# Side-chain substitutions in a minibinder against adrenal ferredoxin

The target is adrenal ferredoxin: SSEDKITVHFINRDGDKLTAEGKVGDSLLDVVVDKNLDIDGFGACEGTLACSTCHLIFEDHIFEKLDAITDEEMDMLDLAYGLTETSRLGCQICLKKCMNNMTVRVPEAVADARQSIDMSKNS

The starting binder is: NRKRRERILYIIRSHIRIRELRIELKRLYNIIINSGGGSKKAIREYFKTIRKIKKFKKVIKILIKALAQ

Modelled complex:
Amino acid sequence: SSEDKITVHFINRDGDKLTAEGKVGDSLLDVVVDKNLDIDGFGACEGTLACSTCHLIFEDHIFEKLDAITDEEMDMLDLAYGLTETSRLGCQICLKKCMNNMTVRVPEAVADARQSIDMSKNS
Amino acid sequence: NRKRRERILYIIRSHIRIRELRIELKRLYNIIINSGGGSKKAIREYFKTIRKIKKFKKVIKILIKALAQ
Repeated sequence: SSEDKITVHFINRDGDKLTAEGKVGDSLLDVVVDKNLDIDGFGACEGTLACSTCHLIFEDHIFEKLDAITDEEMDMLDLAYGLTETSRLGCQICLKKCMNNMTVRVPEAVADARQSIDMSKNS
Repeated sequence: NRKRRERILYIIRSHIRIRELRIELKRLYNIIINSGGGSKKAIREYFKTIRKIKKFKKVIKILIKALAQ
């Protein structure tokens, strides 16, 4: 039913807005994988808490309502590039009704910053 | 591909993190010995640090398995 449907907007590294629909209970990793969203390198460990590539940046009002972070997530999140005050690992965040139409941002990768050095061919 | 490169990167980062944690274990061990076992805070942090090392060793195993696929 439509009551379980949650729309999420992902702001990709290049500024593109990727919109996808998931269901209550899906993780944000499930949404990215199931909808084949073009977020490079996302979810490399497939949600096993062995990487931080599912790192997403949340809006303040959403972040406040997220379930408490576990020690396991925090240890892996600490390795992430581009941490903010509202950062979490998307594989650990399951959709709730209050998240409908929320916007999340994909942080920059270290490799992307290095690619910008050659301005003549890479823009 | 990018996922393969990220897996390799996080193996390396996890090894570096384990090295840092082993240094922290030595520091905490010295605090515990110098206090005659009287520092309950240092004892708790010592065992937390051991658990983190075990976790990052597990992370490395997971990522090596993923690279073999």

Every structure and outcome here is computed rather than measured, with each effect inferred by comparing predicted interfaces.

## The target's nonpolar patch and its edges

Our calculations indicate that R17H disfavors complex formation relative to the starting binder. R17, on the binder's first helix, only grazes target L79, yet with the shorter, mostly neutral histidine the binder cannot be placed reliably. So faint a contact does not explain the loss.

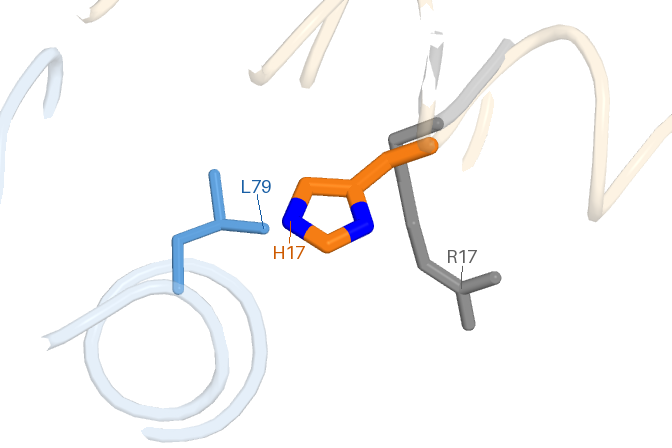
R17H overlaid on the earlier design's pose near target L79, with the old side chain in gray, the new one in orange and target residues in blue. Here and below, any dashes link polar atoms that lie close in one sampled model; only those that persist from model to model count as bonds in the text.

Were the binder to take on R17F, the predicted result would be a loss of binding. Phenylalanine might seem a natural partner for target L79, but the mutant has no well-defined binding mode. Together with histidine, this suggests that arginine's charge or flexible reach matters more here than a ring beside the leucine.

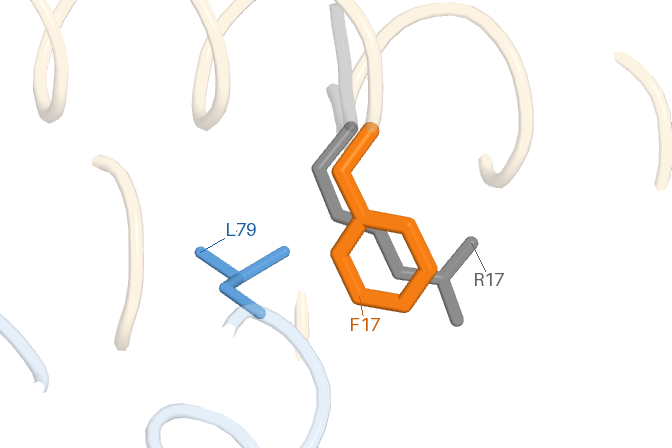
R17F overlaid on the earlier pose, beside target L79.

My reading of the prediction is that V59L weakens binding. V59, on the binder's second helix, rests against target A50 and M76. Leucine is also nonpolar, but it is longer and branches farther from the backbone, and the modelled complex becomes uncertain. The space may suit only a compact side chain.

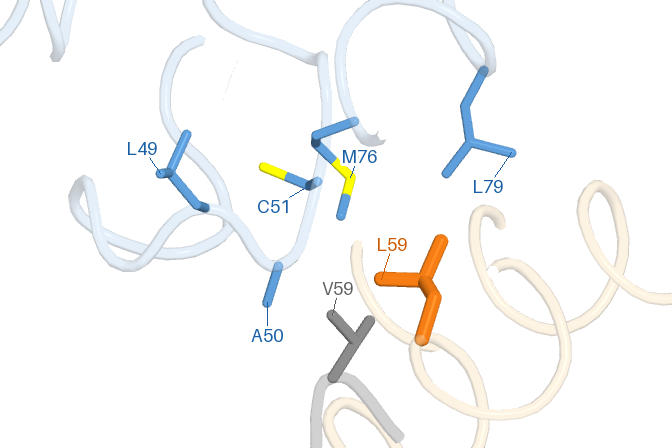
V59L with target L49, A50, C51, M76 and L79.

Y10L seems to hurt predicted binding. On the first helix, binder Y10 lies across target C51, S52, T53 and L79, a surface of mixed polar and nonpolar character. With leucine, no dependable placement emerges. Tyrosine probably suits this surface because it offers both a flat ring and a hydroxyl, and leucine has neither.

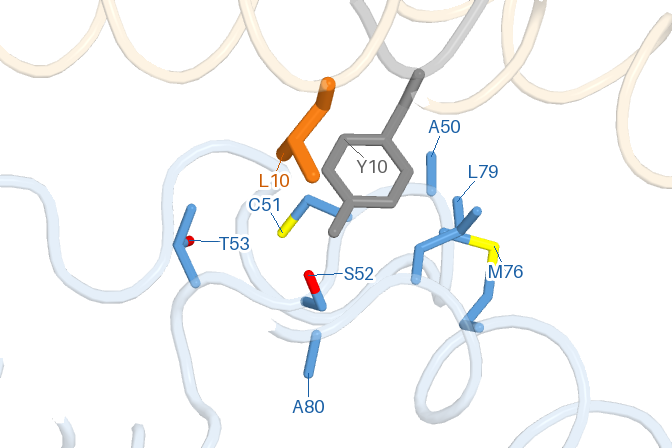
Y10L among target residues including C51, S52, T53, M76 and L79.

The calculations indicate that R2K disfavors complex formation. Near the start of the first helix, binder R2 leans against target D40 and forms a salt bridge with it. Lysine keeps the positive charge, yet the binder's position becomes doubtful. Charge alone appears insufficient, perhaps because arginine reaches farther and can engage both oxygens of a carboxylate.

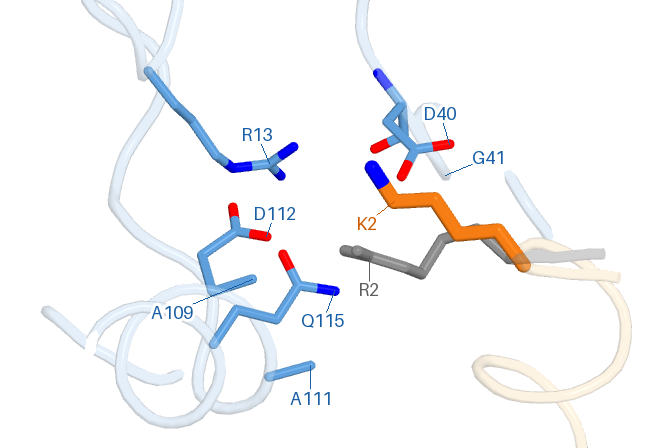
R2K overlaid on the earlier pose, with target residues including R13, D40 and G41.

With F56T, the expected result is a loss of binding. F56, on the binder's second helix, covers target D75, M76 and L79, and the threonine mutant yields no trustworthy complex. A small polar side chain probably cannot shield the methionine and leucine from water as the ring does. The starting binder remains the running best.

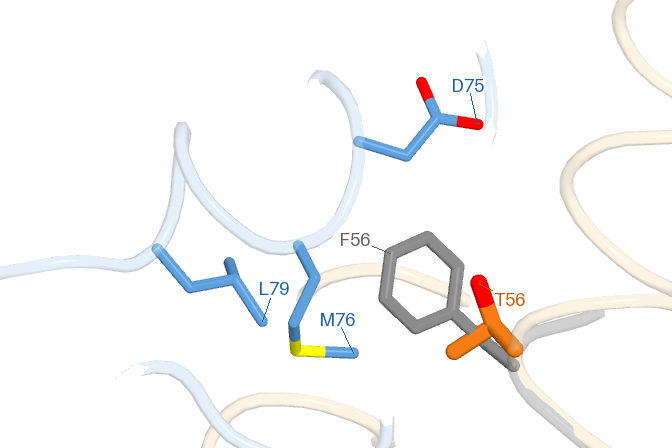
F56T overlaid on the earlier pose, facing target D75, M76 and L79.

## The second helix opposite target D75 and M76

My expectation from the modelling is that K52R greatly strengthens binding. Binder K52 touches target D75 and forms a salt bridge with it, and R52 does the same, so these contacts do not account for the size of the gain. Arginine's broad guanidinium group may give the bridge better geometry. K52R is carried forward in the new running best.

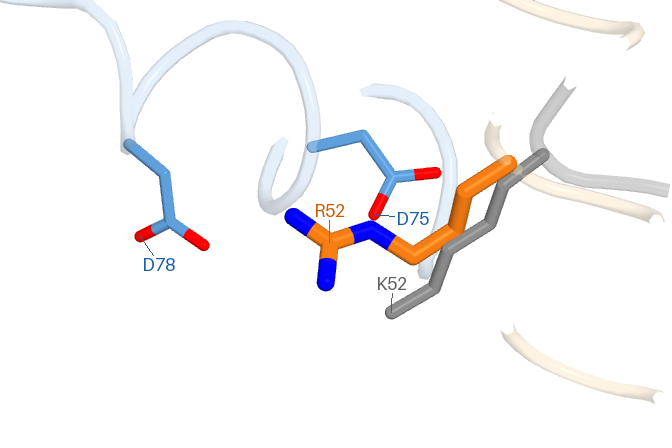
K52R beside target D75 and D78.

Added to that design, V59E seems to hurt predicted binding badly. Valine's contact with target A50 and M76 gives way to an unresolved binding mode. Burying a carboxylate against nonpolar side chains is costly because it must shed water without gaining a partner. Taken with V59L, this suggests that the position needs both small size and nonpolar character.

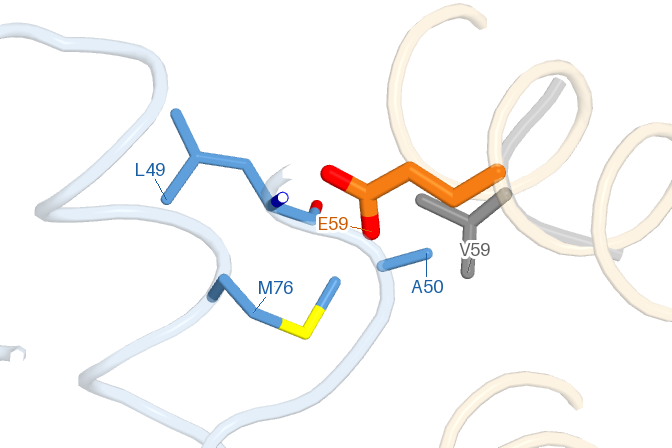
V59E overlaid on the earlier pose, near target L49, A50 and M76.

Our calculations indicate that K55N strongly favors complex formation. In the running best, binder K55 lies against target E72 and D75 and forms a salt bridge with D75. Asparagine makes a hydrogen bond to D75 instead. Nearby, binder R51 gains contact with target D71 and a salt bridge to target E72, while binder R52 keeps its bridge to D75 but loses its close packing there. On the first helix, binder E6 meets target A44, and binder K3 leaves target G41.

One interpretation is that a short, neutral residue relieves crowding among positive side chains and lets R51 engage the target's acidic helix. Giving up a salt bridge can thus be worthwhile. The running best now carries K52R/K55N.

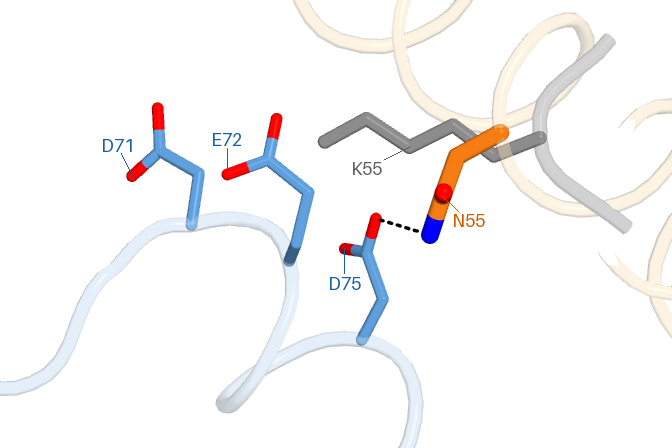
K55N with target D71, E72 and D75.

## Around target D75, D78 and L79

Were this binder to take on R17N, the computed result would be a large loss of binding. Binder R17 now sits against target L79, and with asparagine the complex is no longer predicted with confidence. The amide that suits position 55 probably lacks the reach or charge needed here, in keeping with the histidine and phenylalanine mutants.

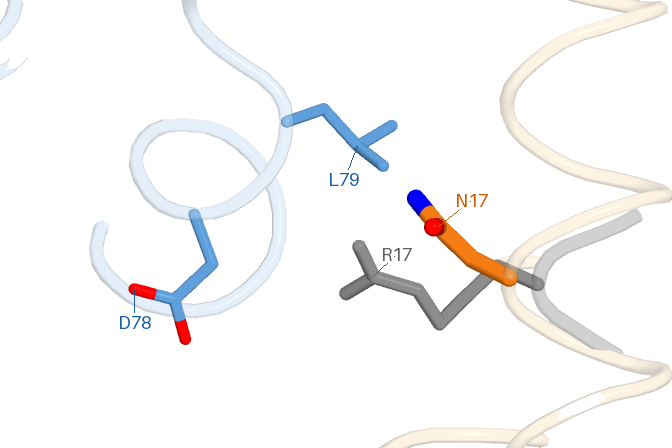
R17N overlaid on the earlier pose, near target D78 and L79.

I read the prediction for R52D as a sharp weakening of binding. The substitution replaces the binder arginine that bridges to target D75 with a short acid, and the mutant finds no clear placement. Repulsion between carboxylates is a likely cause. The preference at position 52 appears to be for positive charge, especially arginine.

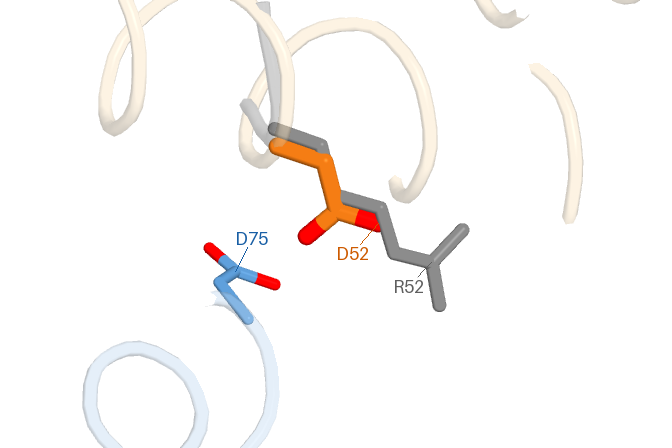
R52D overlaid on the earlier pose, opposite target D75.

## Along the first helix

Y10E seems to do considerable harm to modelled binding. In the running best, binder Y10 contacts target C51, S52, M76 and L79 and hydrogen-bonds to S52. Glutamate keeps that hydrogen bond and still meets C51 and M76, but loses the packing against S52 and L79. Binder E6 also loses target A44, and binder R51 its bridge to target E72. The hydrogen bond apparently cannot make up for trading a ring for a charge on this partly nonpolar surface.

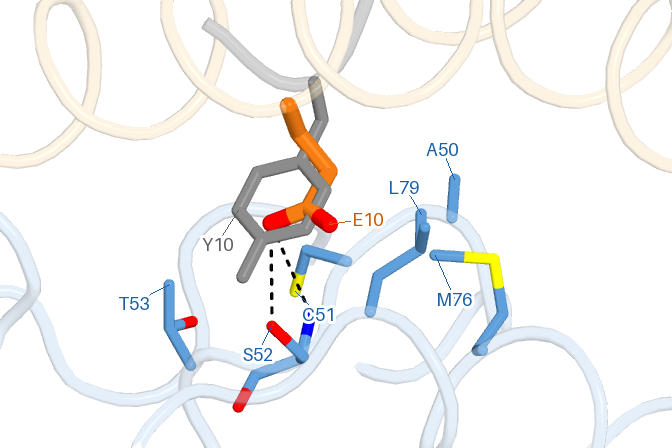
Y10E with target A50, C51, S52, T53, M76 and L79.

The calculations indicate that Y10W disfavors complex formation, though less severely than Y10E. Tryptophan preserves the packing against target C51, S52, M76 and L79 but drops the hydrogen bond to S52. Binder R51 also loses its contact with target D71 and its bridge to target E72. Leucine, glutamate and tryptophan together suggest that this site rewards tyrosine's combination of a ring and a well-placed hydroxyl.

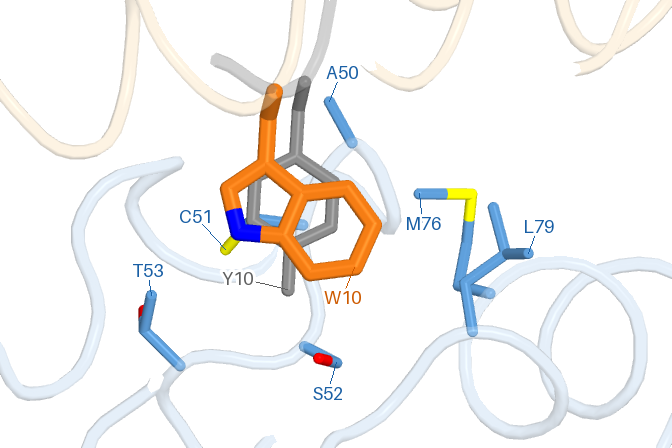
Y10W against target residues including C51, S52, M76 and L79.

Were the binder to adopt E6R, a large loss of binding would be expected. Binder E6 nestles against target A44 and T53, whereas the arginine mutant has no reliable docked arrangement. Arginine may be too bulky here, or may repel the binder's own R2, K3 and R7. Even against an acidic target, added positive charge needs a suitable location.

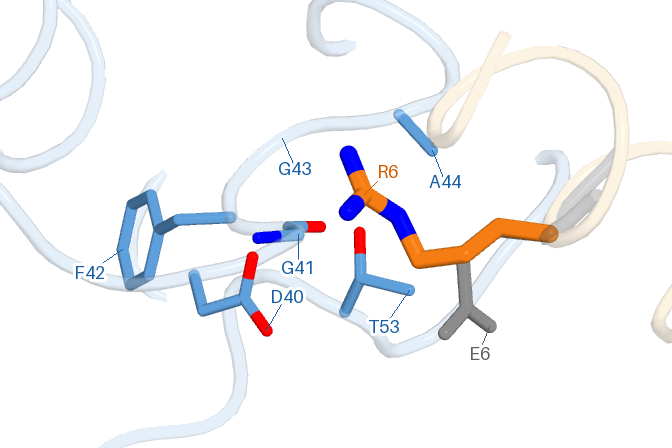
E6R overlaid on the earlier pose, with target D40 through A44 and T53.

My reading is that R13F greatly weakens predicted binding. Binder R13, which hydrogen-bonds to the backbone of target L79 in the starting design, only brushes that residue in the running best. Phenylalanine leaves the binding mode unsettled. The slight contact does not explain so large an effect, although lost attraction to the target's acidic surface could contribute.

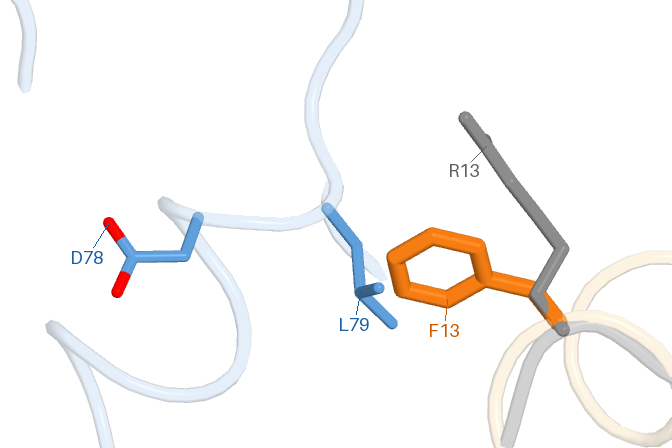
Binder substitution R13F overlaid on the earlier pose, near target D78 and L79.

R17Y seems to hurt computed binding severely. In place of arginine's contact with target L79, there is again no convincing complex. Histidine, phenylalanine, asparagine and tyrosine differ widely, but all lack a long, positively charged side chain, which plausibly matters with target D78 nearby. The running best is still K52R/K55N.

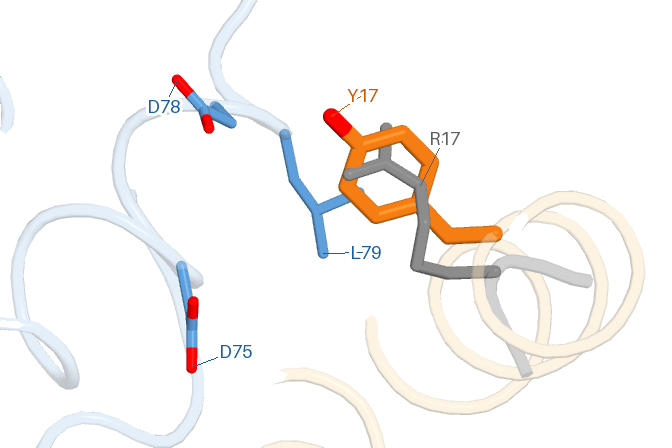
R17Y overlaid on the earlier pose, with target D75, D78 and L79.

## The end of the second helix

Our calculations indicate that A66M favors complex formation. Binder A66 makes no consistent contact with the target, while methionine reaches C45 and E46 in a target loop. Elsewhere, binder K3 regains target G41, and binder E6 loses target A44. The long, flexible side chain probably helps by extending the interface across a gap that alanine cannot span. A66M is carried forward.

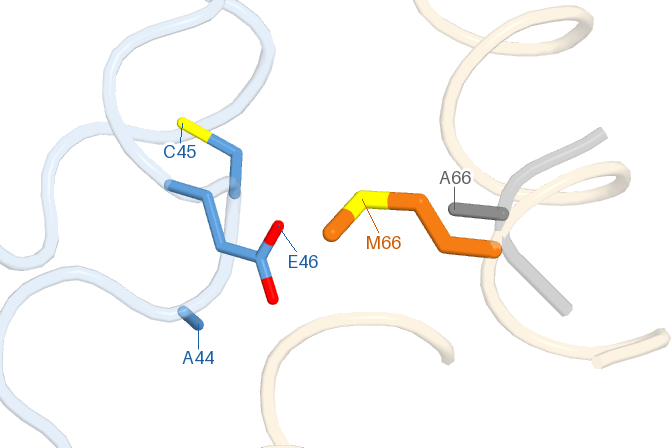
A66M beside target A44, C45 and E46.

## The whole interface

The best design overall carries K52R/K55N/A66M and is predicted to bind far better than the starting binder, in a confidently modelled complex.

Its sequence is: NRKRRERILYIIRSHIRIRELRIELKRLYNIIINSGGGSKKAIREYFKTIRRIKNFKKVIKILIKMLAQ

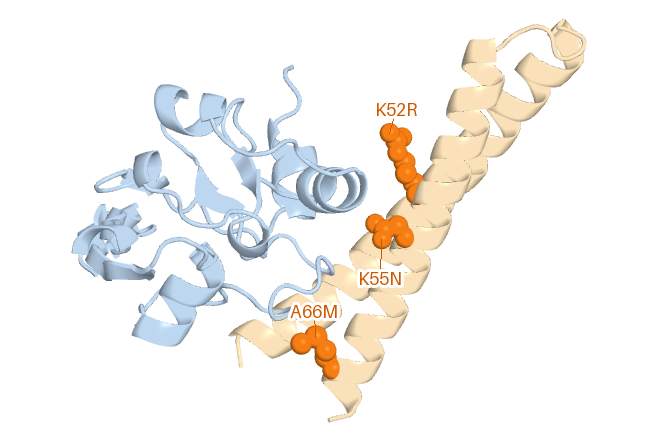
The final complex, with the target in pale blue, the binder in pale orange and the K52R/K55N/A66M side chains as orange spheres.

The predictions favor a binder with a closely fitted, uncharged center. Tyrosine at position 10 covers target C51, S52, M76 and L79 while hydrogen-bonding to S52, phenylalanine at 56 lies over target M76 and L79, and a compact valine at 59 meets target A50 and M76. Binder I62 and L63, neither of them varied, also contact A50, and methionine at 66 extends the interface to target C45 and E46.

Around that center, the predictions favor arginines facing the target's acids. In the final model, binder R2 pairs with target D40, R7 with target E46, R17 with target D78, R51 with target E72 and D75, and R52 with target D75. The roles of R7 and R51 rest on contacts alone. Arginine is also preferred to phenylalanine at binder position 13, but positive charge is not favored everywhere: asparagine does better than lysine at 55, and glutamate better than arginine at 6.

The changes they disfavor are acids at binder positions 10, 52 or 59, leucine or tryptophan at 10, a larger side chain at 59, a small polar one at 56, lysine at 2, and a ring or short amide in place of R17.